The small ribosomal subunit protein bS16c from Gracilaria tenuistipitata var. liui poses a problem of mixed chemistry. The site considered here is rich in arginine and lysine, with tyrosine, proline and leucine lying among them, so a binder must accommodate positive charge and nonpolar surface side by side. Every structure and binding outcome below came from computation, not from experiment.

Target sequence: MLKIRLKRFGRKRQPSYRIIVIDSRKPRDGRPIEEIGFYSPLNNKSKINLIQVKKRIYQGAQPTKKVQQIISQFEKQN

Starting sequence of the helical, 69-residue minibinder: SEEEARELLLMILSLIRNGDYEEALDLFRDFIRDPEYMEIARNDPRLRRYFRRIRRALREYLEEEARSQ

Each design was made from, and compared with, the best one so far, called the template. Substitutions always refer to the binder.

## Design 1: D30I

Binder D30, in helix 2, only grazed target R8. In the D30I variant, predicted recognition of the target was poorer, and the template was kept. No reliable pose emerged, and so marginal a contact did little to explain the loss.

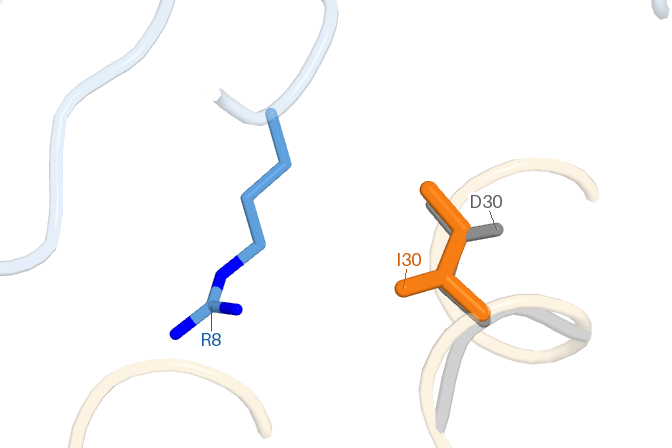
D30I overlaid on the template pose near target R8, with the old side chain gray, the new one orange and target residues blue. Here and below, any dashes link polar atoms that lie close in one sampled model; the text goes by what most predictions agree on, which may be fewer bonds.

## Design 2: E7A

Binder E7, in helix 1, hydrogen-bonded to target Y17 and packed against Y17, P41 and L42. The prediction for E7A was much worse binding. The variant could not be placed with confidence and was dropped. Alanine's methyl group was presumably too short to cover this patch.

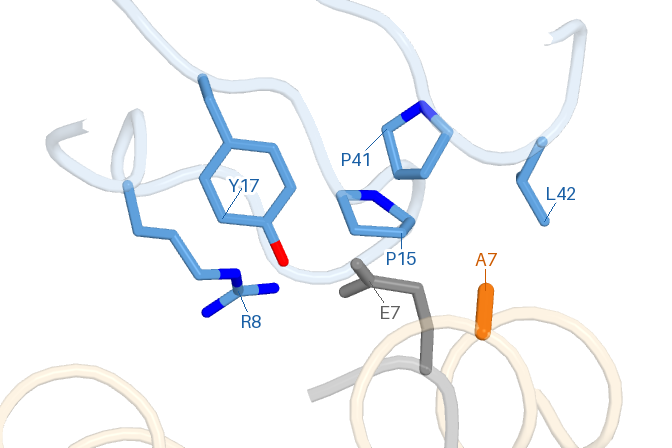
E7A beside target R8, P15, Y17, P41 and L42.

## Design 3: M11Y+D20S+E22L+D26E

Binder M11 lay against target L6, Y17, Y39 and K66, while loop residue D20 touched T64 and hydrogen-bonded to the backbone of K65 and K66. Binder E22 formed a salt bridge with target R28, and D26 formed one with R5 while resting on R28. Together, the four substitutions were predicted to impair binding severely, and none was kept. No dependable pose remained. Crowding by tyrosine or the removal of two carboxylates could have been responsible, but the effects were inseparable.

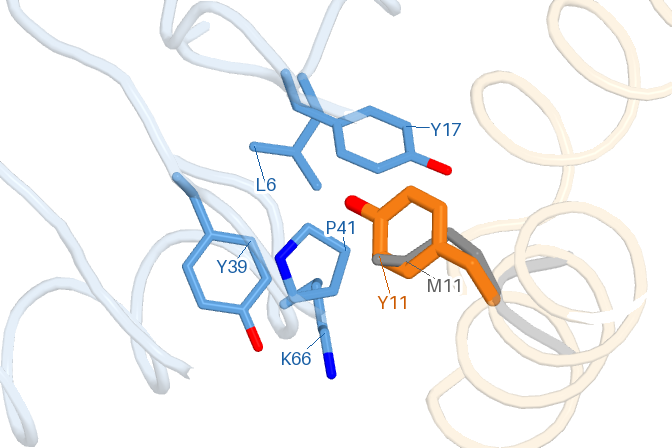
M11Y overlaid on the template pose among target L6, Y17, Y39, P41 and K66.

## Design 4: E7I

Isoleucine next replaced the binder glutamate that contacted target Y17, P41 and L42. With E7I installed, the protein was expected to be a far inferior binder, and it was discarded. Its placement was uncertain. Hydrophobicity alone evidently did not suffice, perhaps because isoleucine branches near the backbone and has less reach than glutamate.

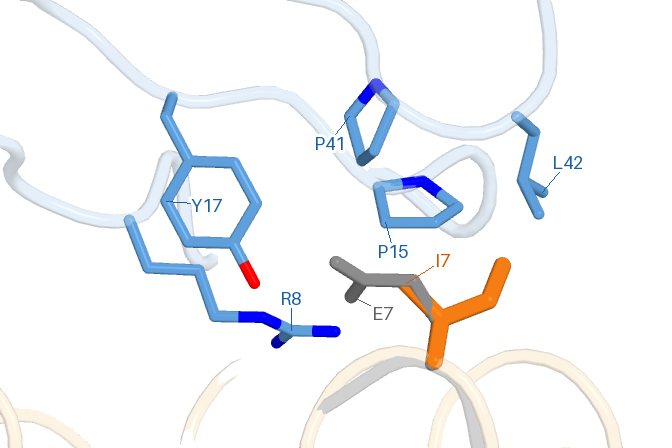
E7I overlaid on the template pose near target R8, P15, Y17, P41 and L42.

## Design 5: E7M+L8D+L15M+Y37Q

Besides E7, this design changed binder L8, which packed against target R8; L15, which lay on target K66; and Y37 in helix 3, which hydrogen-bonded to target R8. Modelled recognition of the target was better, and the variant became the template.

M7 packed on target P41 and L42, consistent with a need for a long, unbranched side chain. D8 formed a salt bridge with target R8 and a hydrogen bond to Y17, a partner that position 7 had given up. M15 met target L6, whereas Q37 scarcely reached R8. Elsewhere, binder N18 gained a backbone hydrogen bond to target K65, and binder E4 lost hold of R13. No single substitution could be credited.

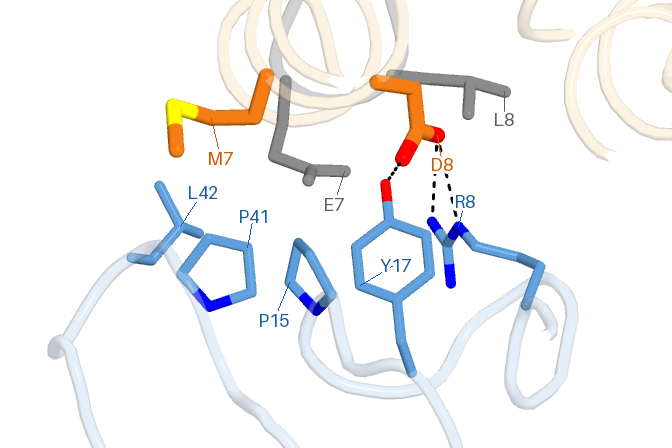
E7M+L8D beside target R8, P15, Y17, P41 and L42.

## Design 6: E64A

Binder E64, in helix 4, had no steady contact with the target. The forecast for E64A was essentially no change in binding, so the template stood. Alanine made no steady contact either, as expected for a position outside the interface, although binder M7 picked up packing on target Y17.

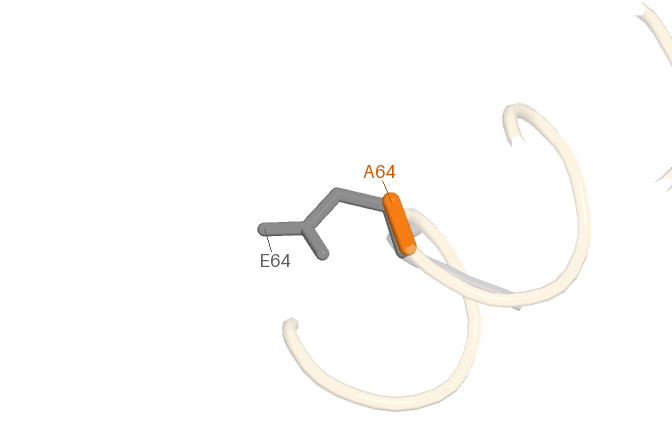
E64A, with no target residue close enough to be drawn.

## Design 7: N18S

Binder N18, in helix 1, packed on target K65 and made a backbone hydrogen bond to it. N18S was predicted to impair binding and was not adopted. Serine preserved both interactions, so the contacts did not account for the decline.

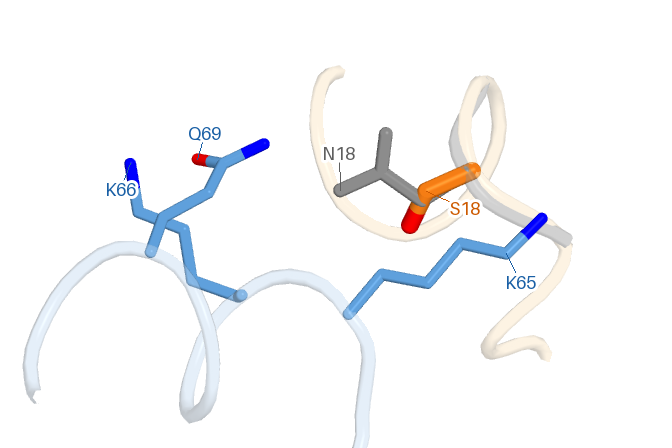
N18S near target K65, K66 and Q69.

## Design 8: E3R+L27A

Binder E3 rested against target L42, and L27 in helix 2 against target Y17. With E3R+L27A installed, the protein was expected to be a superior binder, and it became the template.

R3 still packed on target L42, while A27 only brushed R8 and Y17. Binder M15 now reached target Y17, and binder E22 and L25 packed on R28. A smaller residue at 27 may have let its neighbours settle closer, although the arginine's contribution was not tested separately.

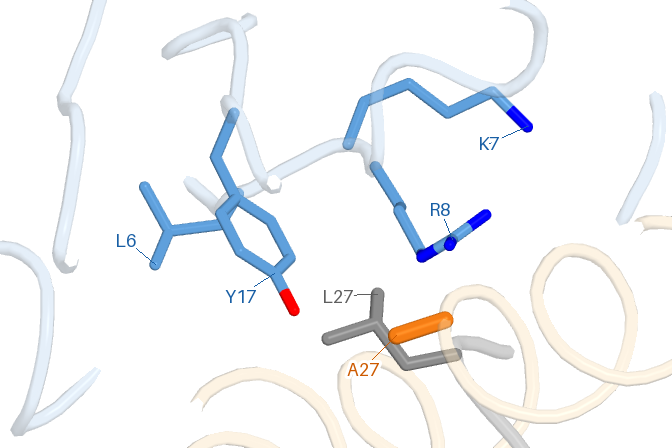
L27A near target L6, K7, R8 and Y17.

## Design 9: D8Y+E22Q

Binder D8 packed on target R8 and P15, with a salt bridge to R8 and a hydrogen bond to Y17. Binder E22 lay against target R28 and paired with its charge. In the D8Y+E22Q variant, computed recognition was far poorer, and the template stayed. No trustworthy pose was found. The tyrosine ring may have been too large, and glutamine could not sustain a salt bridge; either might have mattered.

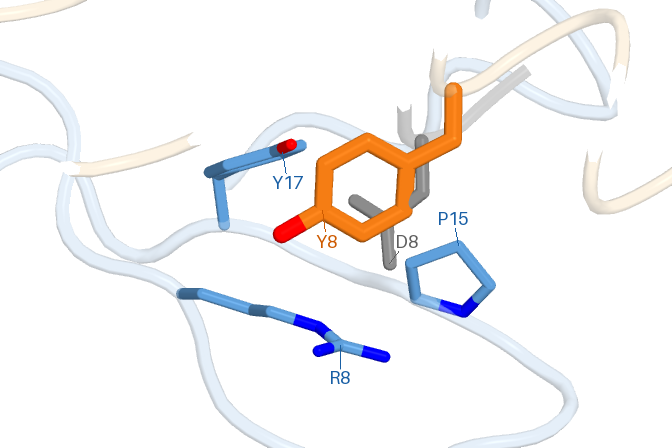
D8Y beside target R8, P15 and Y17.

## Design 10: D30E+L62M

By now, binder D30 engaged target R8 through packing, a salt bridge and a backbone hydrogen bond. Binder L62, in helix 4, barely reached target R28. The prediction for D30E+L62M was about the same binding, and neither substitution was retained. E30 kept only the packing on R8, while M62 settled against R28. Either the changes offset each other, or the polar contacts at 30 counted for little.

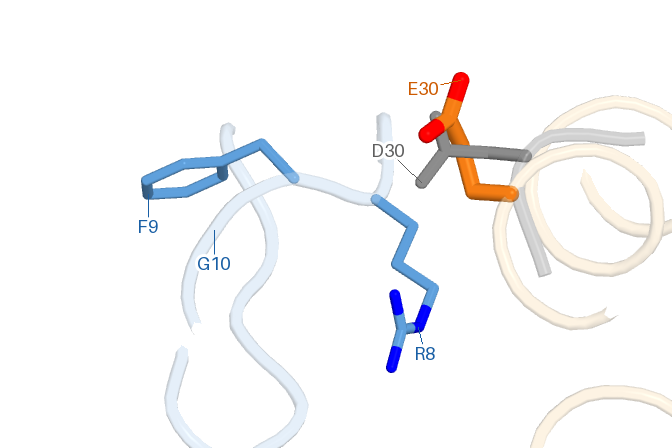
D30E near target R8, F9 and G10.

## Design 11: A27D+F31Q

Both helix 2 residues made only glancing contact, binder A27 with target R8 and Y17, and F31 with target R8. A27D+F31Q was predicted to impair binding greatly and was set aside.

D27 packed on target R8 and hydrogen-bonded to Y17, but binder D8 lost its own bond to that tyrosine. Q31 stayed marginal. Binder M7 and D34 gained packing on target P15 and K12, respectively, while binder E4 and L25 lost theirs on L42 and R28. Two carboxylates may have competed for the same partners, or removing phenylalanine may have loosened the binder's core.

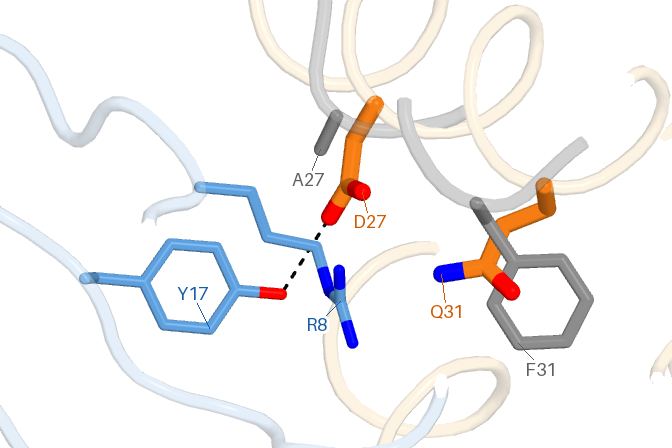
A27D+F31Q near target R8 and Y17.

## Design 12: D8L+S14E+E23R+E65I

Binder D8 contacted target R8, P15 and Y17, S14 hydrogen-bonded to target K66, and E65 formed a salt bridge with target R28. Binder E23 packed on target R5, L6 and T64, hydrogen-bonding to T64 and the L6 backbone. With all four substitutions installed, a far inferior binder was expected, and the template was unchanged. The complex could not be modelled reliably. Charge reversal at 23, beside target R5, was a plausible cause, though not an isolated one.

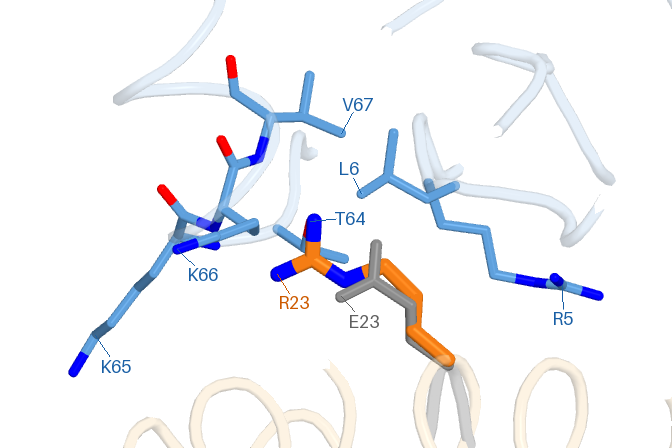
E23R overlaid on the template pose near target R5, L6, T64, K65, K66 and V67.

## Design 13: M15W

Binder M15 lay against target L6 and Y17. In the M15W variant, predicted recognition was much poorer, so methionine stayed. No convincing pose was obtained. A space that had accepted leucine and methionine was probably too tight for a rigid indole ring.

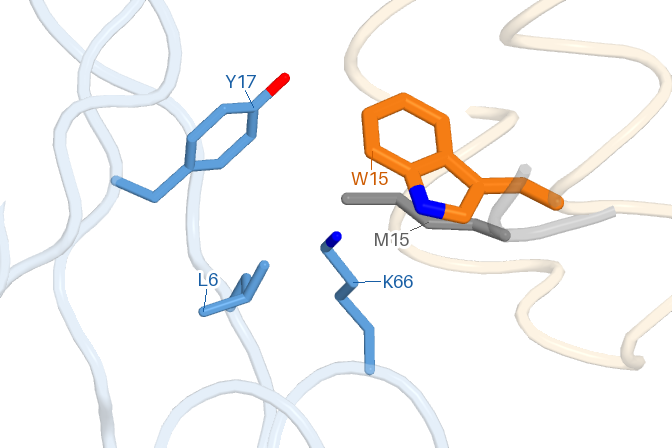
M15W beside target L6, Y17 and K66.

## Design 14: E4V+E23A

Binder E4 packed on target Q14, P15 and L42, while E23 held its contacts with target R5, L6 and T64. The forecast for E4V+E23A was far worse binding, and both were rejected. The pose was again uncertain. Alanine could not supply glutamate's side-chain hydrogen bonds, making position 23 a suspect once more, but the shorter valine at 4 could also have contributed.

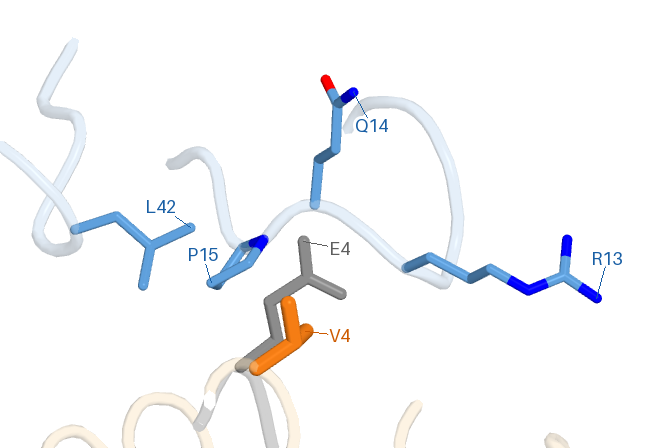
E4V near target R13, Q14, P15 and L42.

## Design 15: D8S

Binder D8 still had its salt bridge to target R8, its hydrogen bond to Y17 and its packing on R8 and P15. D8S was predicted to improve binding and gave a new template.

S8 simply hydrogen-bonded to target R8. Binder E4 also lost packing on target L42, and binder E22 on R28, so the gain came with a sparser interface. A small neutral hydroxyl may have suited this spot because it costs less to strip of water than a carboxylate does.

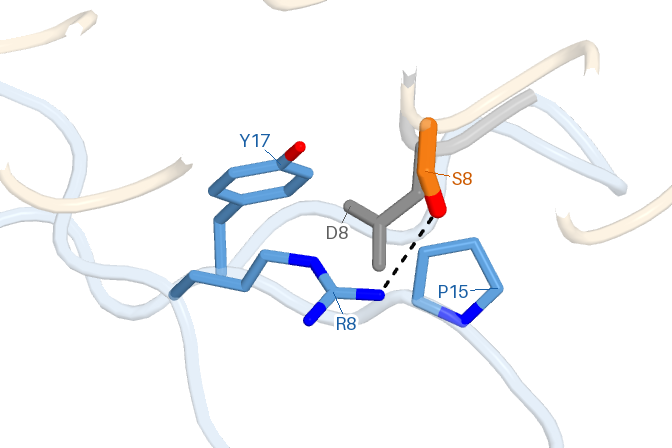
D8S beside target R8, P15 and Y17.

## Design 16: D30I+E39R

Binder D30 packed on target R8 and formed a salt bridge with it, whereas E39 in helix 3 made no lasting target contact. With D30I+E39R installed, the protein was expected to be a superior binder, and both substitutions were kept.

I30 packed on target R8 and G10, while R39 stayed clear of the target. Binder R3 gained a hydrogen bond to the target L42 backbone, D34 a salt bridge to target R13, and E36 packing on R13; binder D26 lost packing on target R5. D30I alone had fared worse in the starting sequence, so its value apparently depended on the intervening substitutions or on E39R.

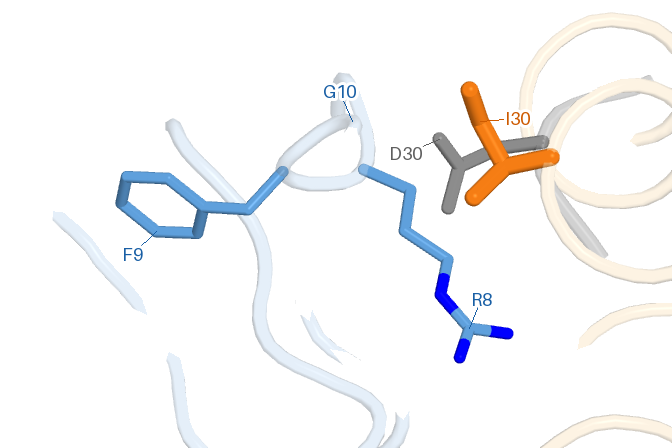
D30I near target R8, F9 and G10.

## What the target wants

Design 16 was the best overall, with a confidently modelled interface and far better predicted binding than the start. It carried E3R+E7M+L8S+L15M+L27A+D30I+Y37Q+E39R.

Final sequence: SEREARMSLLMILSMIRNGDYEEALDAFRIFIRDPEQMRIARNDPRLRRYFRRIRRALREYLEEEARSQ

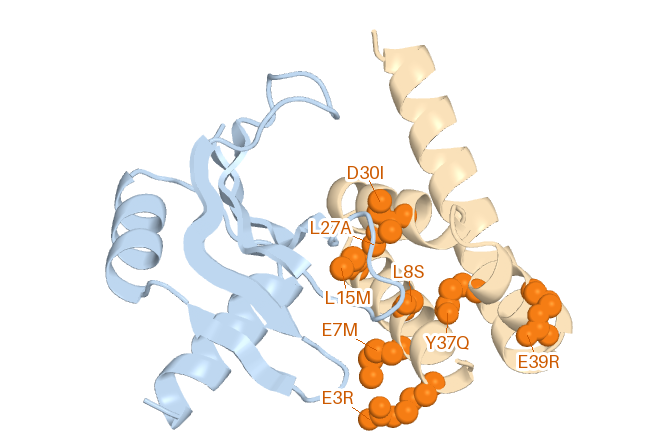
The final complex, with the target pale blue, the binder pale orange and side chains that differ from the start as orange spheres.

The predictions favored flexible nonpolar side chains along helix 1, where binder M7, M11 and M15 covered target L6, P15, Y17, Y39, P41 and L42. Near target R8, they favored a small polar residue at binder position 8 and, in this context, alanine at 27 and isoleucine at 30.

Around that patch, the favored design kept carboxylates: binder D20 and E23 hydrogen-bonded to the target backbone, D26 paired with target R5 and K7, E22 and E65 with R28, and D34 with R13. These were not tested singly. Binder S14 and N18 met target K66 and K65, respectively.

The predictions argued against alanine or isoleucine at binder position 7, tryptophan at 15 and serine at 18. Less conclusively, since other substitutions accompanied them, they disfavored tyrosine at 8 or 11, aspartate at 27 and loss of the acid at 22 or 23. Even on this basic surface, they favored fit over adding a salt bridge at every opportunity.